The target was FabZ.

Target sequence: MMQQELPITDISNLIPQKTPFVMVDTLMDFSSNHVVSSFKISEKNLFLINNSLSESGLIENMAQTVALHTGYDFFIKNEQAPTGYIGSIKKVTILKLPLLNEIITTKVDILYEFNGVTMVAVKVLNAKNEEIASGEMKTVIAN

Starting minibinder: ETVRELRRKYRGRTPRYAAEVEVIDANGEELVAGPIPNPPSDFSTLFILELDERIREARRRRRR

Here is the predicted structure of the unmutated complex.
Amino acid sequence: MMQQELPITDISNLIPQKTPFVMVDTLMDFSSNHVVSSFKISEKNLFLINNSLSESGLIENMAQTVALHTGYDFFIKNEQAPTGYIGSIKKVTILKLPLLNEIITTKVDILYEFNGVTMVAVKVLNAKNEEIASGEMKTVIAN
Amino acid sequence: ETVRELRRKYRGRTPRYAAEVEVIDANGEELVAGPIPNPPSDFSTLFILELDERIREARRRRRR
């Protein structure tokens, strides 16, 4: 199976969410312990409120970026990605809500993984490279 | 709406799983803290929508 070169703009097979719940557009960077996504906030987005992406939309973008790492990791192994879900959201601090038409960049560092549980640090940057949200998440692979 | 249909499907069940959540706003104030039910399987979308409702409710209370 041939691996696609980054960035990857068709991520439909890399995460379980489907329209209209998809909160990531592009896989920008990947390694064994790192992933970066980008996302343009569109007027049709479910989490858009008063021209701003809501806090829950940001958190979902973070969660889907974490899922994107797992999805791509299994994709390059030619394996079906397992279903995962959030076990905890710790100290997620939201400093700014991005606006309609902004592009945000979400960076995830995998701190450790054990027995199907992954602990990550997440940050979201706006187009000015300002950190607008950060936090730690624990995800769990379900069977 | 899709959210209400998902909640209806889960209604009447006692979830044994919860995700521990802490979301903090720009002023250092907690918007959400504590466990939020996170039923297994395909209900992960329900979790984030429930979180969204709790955030909205917290914002309404702080404006009173």
């Amino acid at each position: 199976m041939m691996q696609q070169e980054l960035p990857i703009t068709d991520i439909s097979n890399l995460i379980p969410q489907k329209t209209p719940f998809v909160m990531v557009d592009t896989l920008m960077d990947f390694s064994s312990n790192h992933v970066v996504s980008s996302f343009k906030i569109s007027e049709k987005n479910l989490f858009l409120i008063n021209n701003s992406l809501s806090e829950s939309g940001l958190i979902e973008n973070m969660a889907q970026t974490v899922a994107l790492h797992t999805g791509y990791d299994f994709f390059i192994k030619n394996e079906q990605a397992p279903t995962g879900y959030i076990g905890s959201i710790k100290k997620v601090t939201i400093l700014k809500l991005p606006l309609l038409n902004e592009i945000i960049t979400t960076k995830v560092d995998i701190l450790y993984e054990f027995n199907g549980v992954t602990m990550v640090a997440v940050k979201v940057l706006n187009a000015k490279n300002e950190e607008i949200a950060s936090g730690e998440m624990k995800t769990v692979i379900a069977n | 709406e899709t959210v209400r249909e998902l909640r209806r499907k889960y209604r009447g069940r006692t979830p044994r799983y919860a995700a521990e959540v802490e979301v903090i706003d720009a002023n250092g104030e907690e918007l959400v803290a504590g466990p939020i039910p996170n039923p297994p399987s395909d209900f992960s979308t329900l979790f984030i929508l429930e979180l969204d409702e709790r955030i909205r409710e917290a914002r309404r209370r702080r404006r009173r």

None of these binders was made or tested; their structures and binding effects are all predictions.

The first mutant combined I24Y and D52S, and predicted binding held about steady. On the binder's first strand, Tyr24 kept the isoleucine's backbone hydrogen bonds to target Val92 and Ile94 and still lay against Lys91. On the second helix, Ser52 preserved the aspartate's hydrogen bond to target Ser56, though not its packing. The surviving bonds may explain the tolerance. The starting design remained the reference, the best design so far and the basis for the next mutant.

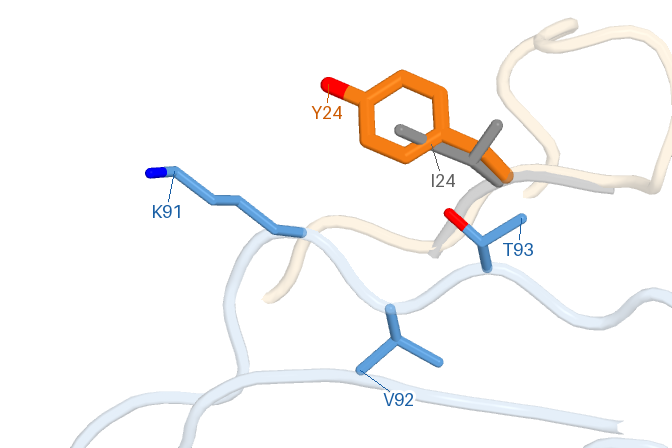
I24Y beside target Lys91, Val92 and Thr93, with the old side chain gray, the new one orange and the target's residues blue. Dashes in these pictures mark polar contacts in a single prediction; only those that persist from model to model count as bonds in the text.

According to the model, V21Y with E22Q probably lowered affinity. In the reference's first strand, Val21 rested against target Ile89, while Glu22 formed backbone hydrogen bonds with target Ile89, Lys91 and Val92. The mutant could not be placed reliably on FabZ. A bulky tyrosine may have crowded the paired strands, but its effect was not isolated. Neither change was kept.

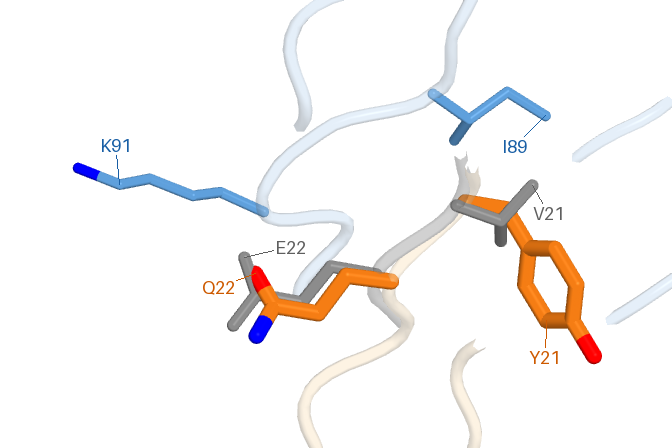
E22Q and V21Y near target Ile89 and Lys91.

E22L, I24L and L31K together weakened predicted affinity and were discarded. Binder Glu22 and Ile24 had paired with the target backbone, and Leu31, on the second strand, had touched target Glu55. Although a lysine might seem suited to that acidic neighbor, no dependable bound structure emerged, and the cause of the loss stayed unresolved.

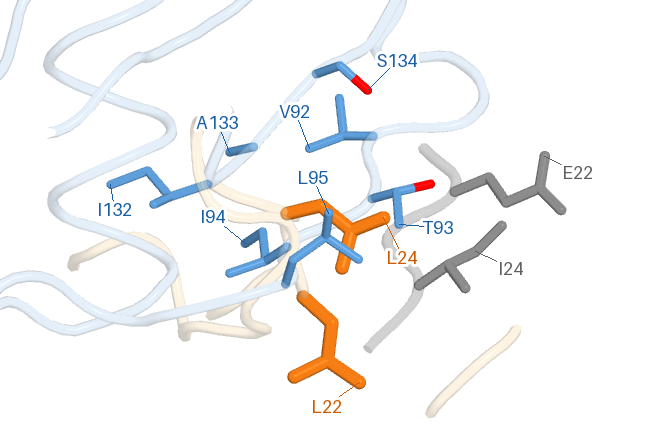
E22L and I24L laid onto the earlier design's pose, near target Val92, Thr93, Ile94 and Leu95.

For E1M with P35T, the finding was an improvement in predicted binding. Met1, at the binder's amino terminus, grazed target Thr19, Pro20 and Phe21, whereas the glutamate had made no lasting contact. Position 35, on the second strand, had no steady partner in the target before or after. Such faint contacts did not explain the gain. This mutant became the reference.

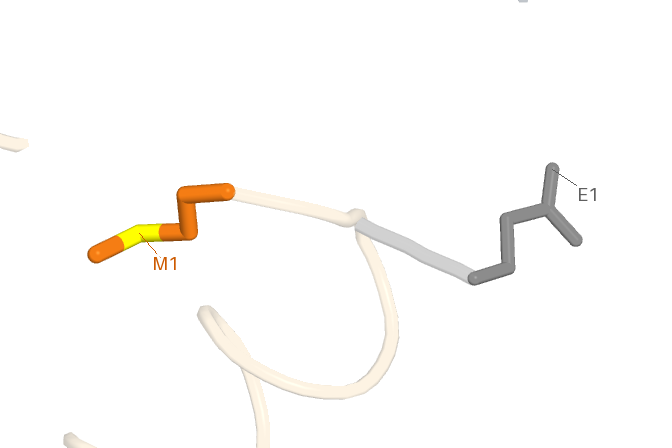
E1M, with the old binder laid onto the new pose and no target residue near enough to draw.

The model indicated that E20L with D52K probably reduced affinity. Binder Leu20 retained the backbone bonds to target Gly87 and Ile89, but Lys52 lay against target Ser56 without the aspartate's hydrogen bond. Binder Glu22 and Ile24 also lost their contacts with target Lys91. Removing a short hydrogen-bond acceptor from the helix may have mattered, as may the disturbance along the strand. The reference stood.

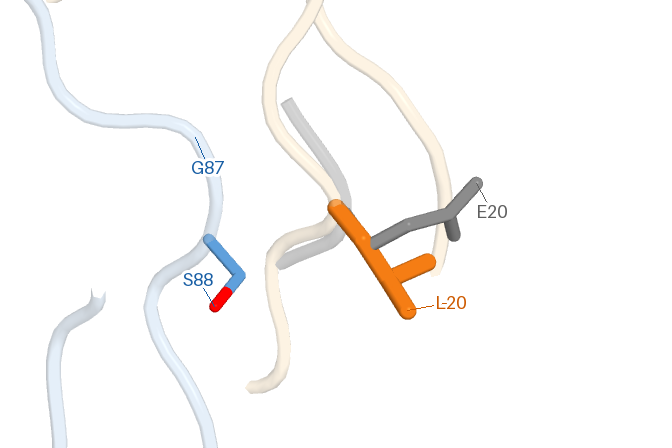
E20L beside target Gly87 and Ser88.

A19V and I24T left predicted affinity much as it was. On the first strand, Ala19 had touched target Gly87, and the larger valine reached Ile86, Ser88 and Ile89 instead. Binder Thr24 kept its backbone bonds but gave up packing against target Lys91 and Thr93, while binder Glu20 gained a salt bridge to target Lys90. Gains and losses may have balanced, and neither change was carried forward.

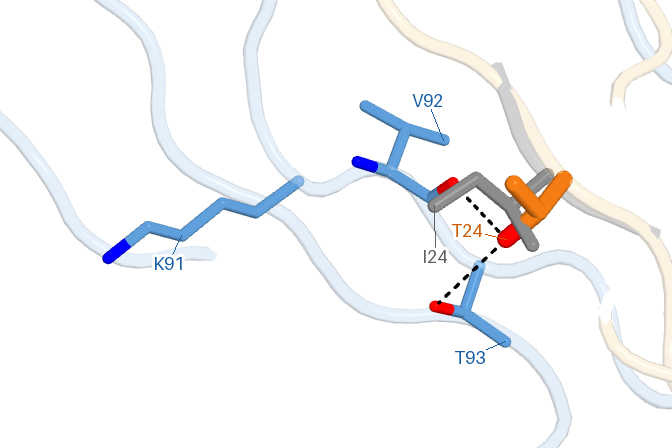
I24T beside target Lys91, Val92 and Thr93.

The result for S44Y with L49S was a decline in predicted binding. Both changes lay in the second helix. Tyr44 exchanged the serine's hydrogen bond to target Gln17 for packing against Gln17 and Glu60. Binder Ser49 no longer reached target Phe47, whose ring had offered the leucine a nonpolar partner, and binder Ile24 lost its packing against target Lys91 and Thr93. Either change could have been responsible, and both were dropped.

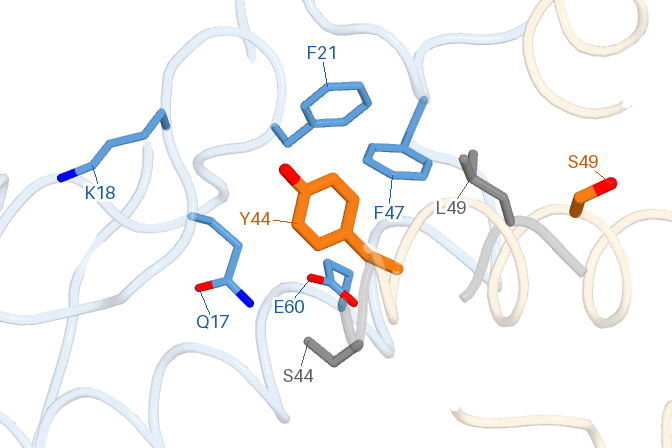
S44Y and L49S among target Gln17, Phe21, Phe47 and Glu60.

By the model's estimate, A19V, I24T and D52L probably lowered affinity. The mutant had no well-defined placement and was set aside. Because the first two changes had been tolerated together on the same reference, the comparison pointed to D52L, at least in this combination. Leucine cannot supply the side-chain hydrogen bond that both aspartate and serine had made to target Ser56, which offered a plausible reason.

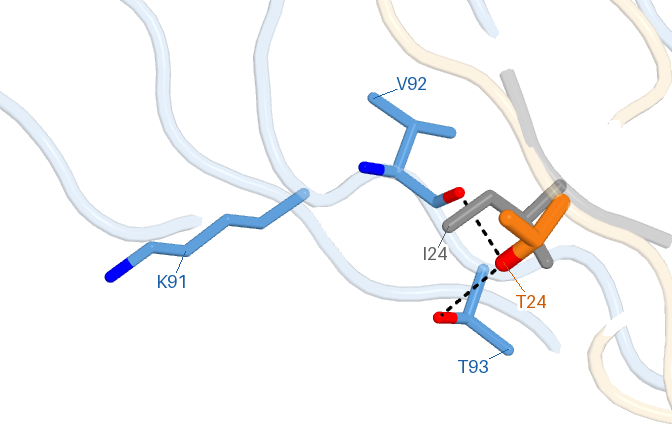
I24T with target Lys91, Val92 and Thr93.

V21Q and I24N sharply weakened predicted affinity, leaving the reference in place. Binder Val21 had covered target Ile89, and binder Ile24 had lain across target Lys91 and Thr93. Polar amides would be less suited to these nonpolar contacts and could also make the strand less stable. Both explanations remained inferences, since the mutant's bound arrangement was uncertain.

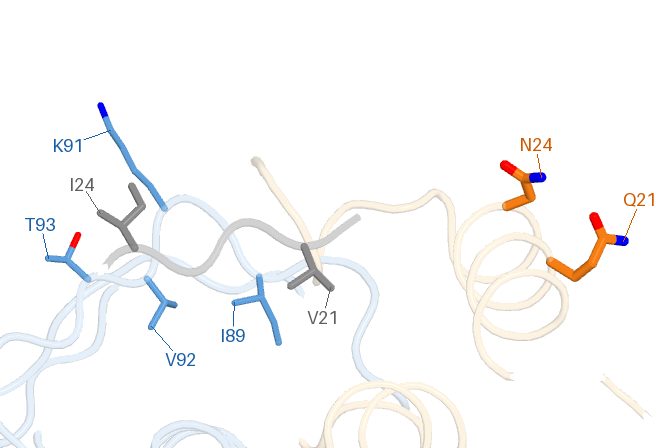
I24N and V21Q laid onto the earlier design's pose, near target Ile89, Lys91, Val92 and Thr93.

For T45I alone, the conclusion was that predicted binding improved. Thr45, in the second helix, had touched target Phe21; isoleucine kept that contact and also reached Phe47. The change preserved a branched side chain while replacing its hydroxyl with a larger hydrocarbon group, which probably suited the aromatic rings better. Ile45 was carried into the new reference.

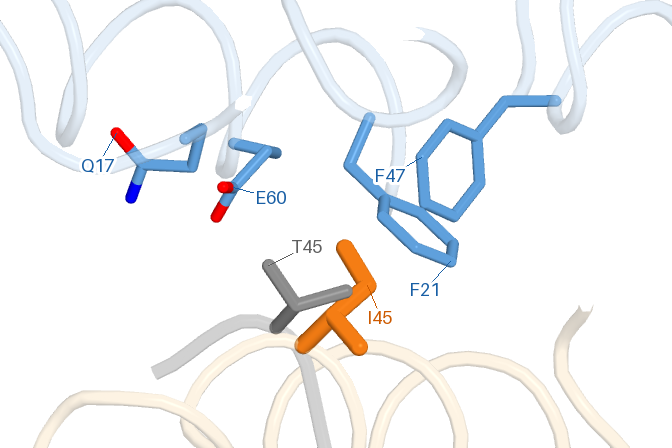
T45I among target Gln17, Phe21, Phe47 and Glu60.

In the model, A19V with I45S probably lowered affinity a great deal. Binder Ser45 still touched target Phe21 but lost Phe47. Binder Val19 met target Ile86 and Ser88, while its neighbor Glu20 lost the backbone bond to target Gly87. The earlier tolerance of A19V made the small, polar serine the likelier cause, although the strand could also have suffered. The mutant was not retained.

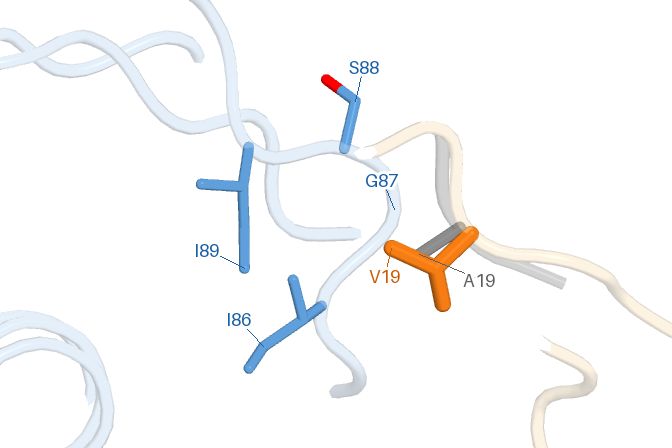
A19V beside target Ile86, Gly87, Ser88 and Ile89.

M1F, Y17W and E20Y together reduced predicted affinity and were dropped. Phe1 lost the methionine's faint contact with target Pro20 and Phe21. In a binder loop, Trp17 kept the packing against target Tyr85 and Ala142 and added a hydrogen bond to Tyr85, while binder Tyr20 preserved the strand pairing. Binder Phe47 lost contact with target Ile86, but these mixed shifts gave no clear explanation.

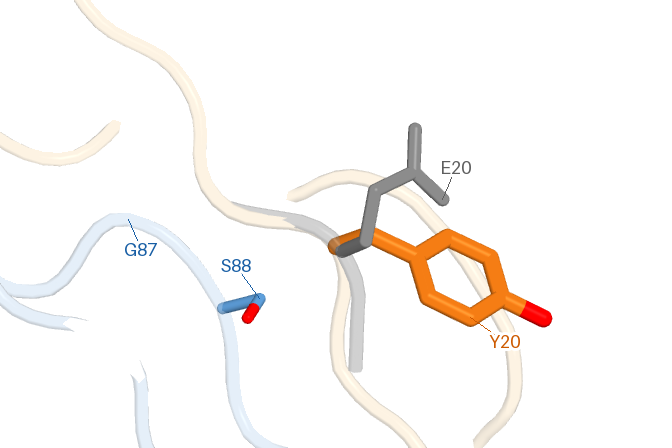
E20Y beside target Gly87 and Ser88.

The outcome for P40L with I48T was stronger predicted binding. In a binder loop, Leu40 reached target Thr83, where proline had made no steady contact. In the second helix, Thr48 kept the packing against target Phe47, Ser56 and Glu60 and added a hydrogen bond to Glu60. Binder Ser44 also bonded to target Gln17. A hydroxyl plausibly suited the acidic neighbor, though the loop contact could have contributed too. Both changes entered the reference.

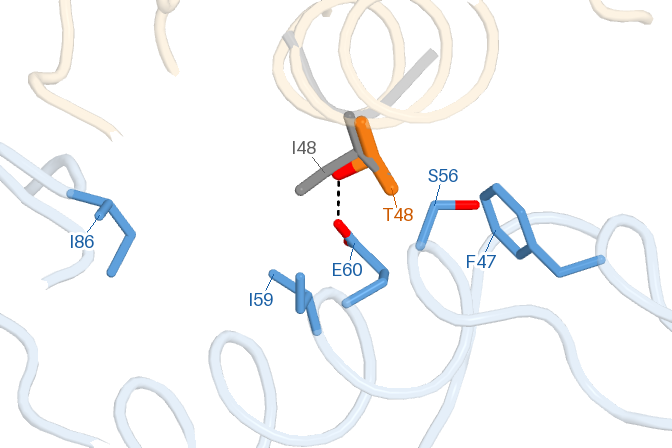
I48T among target Phe47, Ser56, Ile59 and Glu60.

The model suggested that E22D, L40V and R59E probably raised affinity. Binder Asp22 maintained the strand pairing, Val40 met target Tyr85 in place of Thr83, and binder Asp52 gained a hydrogen bond to target Ser54. In the second helix, however, R59E replaced a salt bridge to target Glu55 with a close approach of like charges. The contacts did not fully explain the gain, and the other changes may have masked a cost. All three passed into the reference.

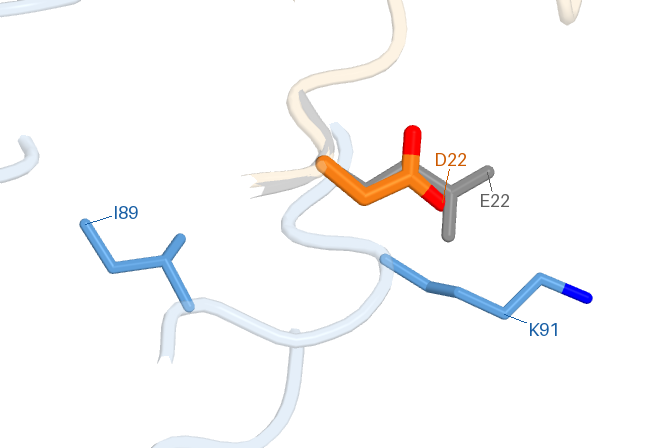
E22D beside target Ile89 and Lys91.

A19Y with I55H greatly weakened predicted affinity, and no reliable complex emerged. Binder Ala19 had sat against target Ile86 and Gly87, where valine had once been accommodated but a tyrosine ring may have been too large. Ile55, in the second helix, had rested against target Glu55, and histidine might have fitted there less well. Neither change was kept.

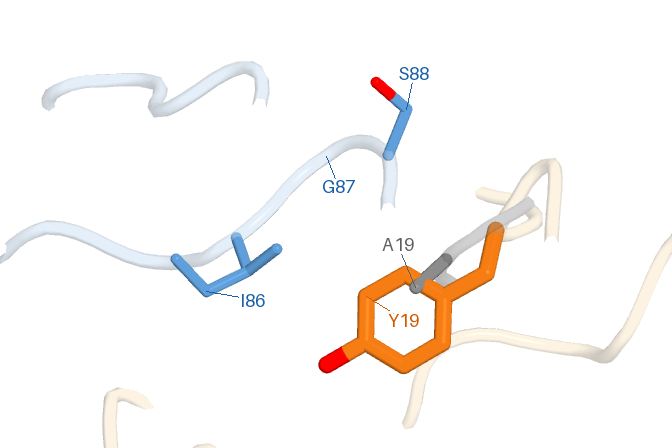
A19Y beside target Ile86, Gly87 and Ser88.

For A26S with L51K, the finding was a large deterioration in predicted binding. Ala26, in the loop after the first strand, had bonded to the backbone of target Ile94 and touched Leu95. Leu51, in the second helix, had covered target Ser56 and Ile59. Burying a lysine's charge against that isoleucine would probably be costly, but the mutant's position was too uncertain to show this. The reference was unchanged.

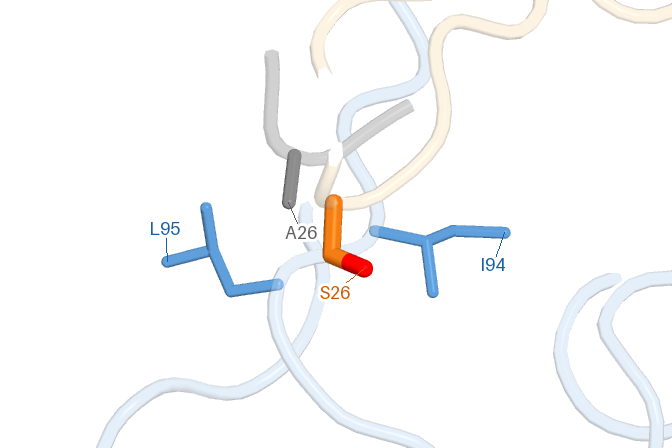
A26S beside target Ile94 and Leu95.

As modelled, A18T, E20L and D52I probably cut affinity severely. Binder Ala18 had only brushed target Ile86 and Gly87, and binder Glu20 had engaged the target through its backbone. Isoleucine at position 52 removed the carboxylate that had bonded to target Ser54 and Ser56, recalling the earlier result with leucine. Without a trustworthy complex or separate mutants, the loss could not be apportioned, and all three changes were discarded.

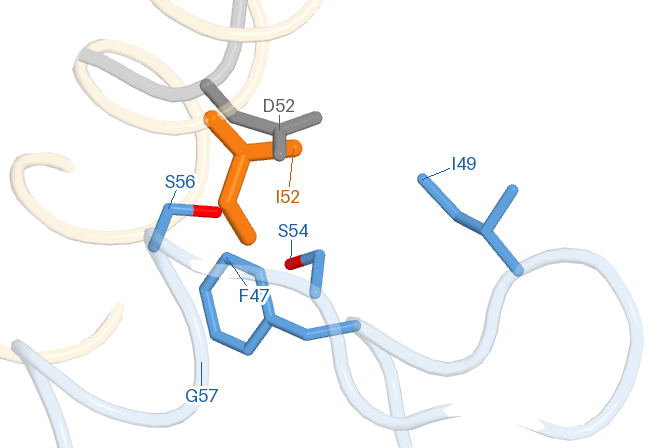
D52I laid onto the earlier design's pose, near target Phe47, Ile49, Ser54 and Ser56.

V23I with I45T weakened predicted affinity. On the first strand, Ile23 kept the valine's contact with target Ile59 and extended to Ile89 and Ile94. Binder Thr45 formed hydrogen bonds to target Gln17 and Glu60 and still touched Phe21, but lost its packing against Phe47 and Glu60. In keeping with the isolated T45I result, polar bonds seemed a poor exchange for covering both rings. The reference was retained.

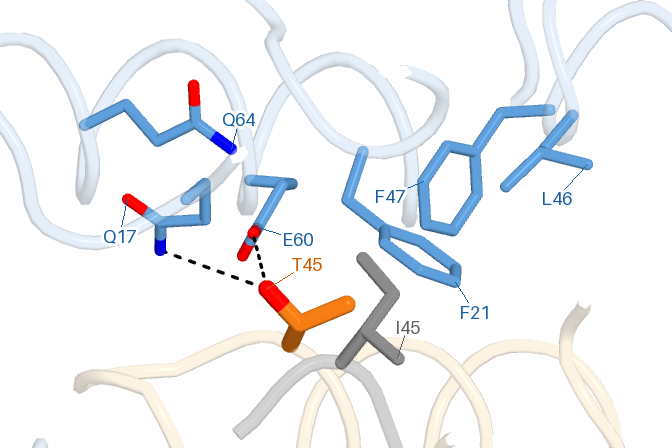
I45T among target Gln17, Phe21, Phe47 and Glu60.

The result for I45T with T48I was much poorer predicted binding, and the pair was rejected. Binder Thr45 again lost target Phe47 while bonding to Glu60. Binder Ile48 added contact with target Ile59 but gave up its own hydrogen bond to Glu60, and binder Asp52 lost its bond to target Ser54. The two helix residues had simply traded places, suggesting that the location of the polar and nonpolar groups mattered.

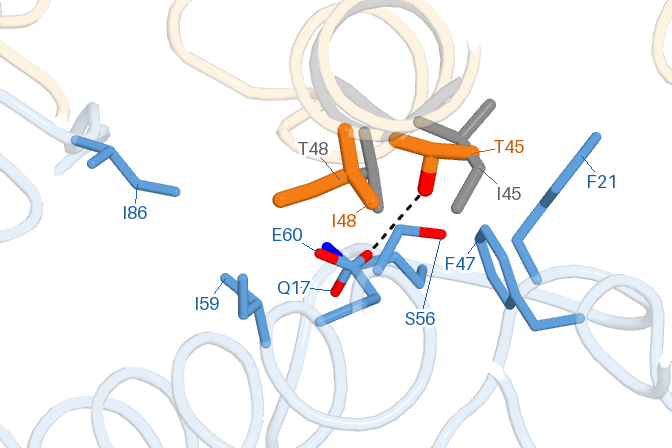
T48I and I45T among target Phe21, Phe47, Ser56, Ile59 and Glu60.

The best design overall carried E1M, E22D, P35T, P40V, T45I, I48T and R59E. It was predicted to bind far better than the starting design, and its interface was modelled with confidence.

Final sequence: MTVRELRRKYRGRTPRYAAEVDVIDANGEELVAGTIPNPVSDFSILFTLELDERIREAERRRRR

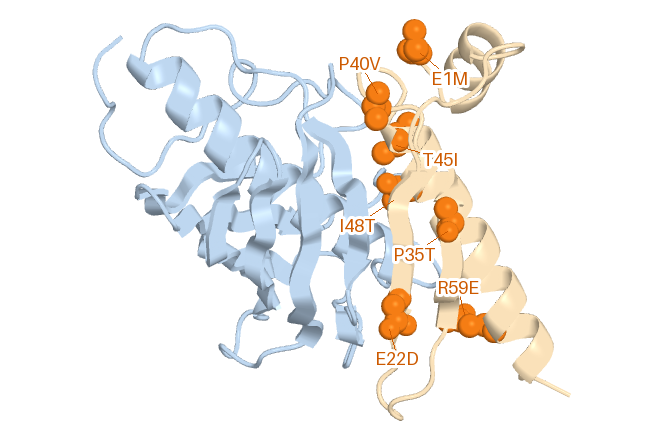
The whole final complex, with the target pale blue, the binder pale orange and the side chains that differ from the start as orange spheres.

The predictions favored a binder whose first strand and following loop paired with the FabZ backbone from Gly87 to Ile94, through binder positions 20, 22, 24 and 26. Compact nonpolar side chains accompanied this pairing: Ala19 against target Ile86 and Gly87, Val21 against target Ile89, and Val23 against target Ile59. Binder position 24 accommodated isoleucine, tyrosine or threonine in some combinations. Mutants with tyrosine at 19, or tyrosine or glutamine at 21, fared poorly, though always alongside other changes.

On the binder's second helix, the clearest predicted preference was for isoleucine at 45, spanning target Phe21 and Phe47. The favored design also kept binder Leu49 against target Leu46 and Phe47, and binder Leu51 against target Ile59. Among these nonpolar residues, the predictions favored short hydrogen-bonding side chains: threonine at 48 for target Glu60, and aspartate at 52 for target Ser54 and Ser56, with serine tolerated there in one mutant. The salt bridge to target Glu55 appeared dispensable. The choices to avoid, as modelled, were a small polar residue at 45, a side chain at 52 unable to accept a hydrogen bond and, less certainly, a charge at 51.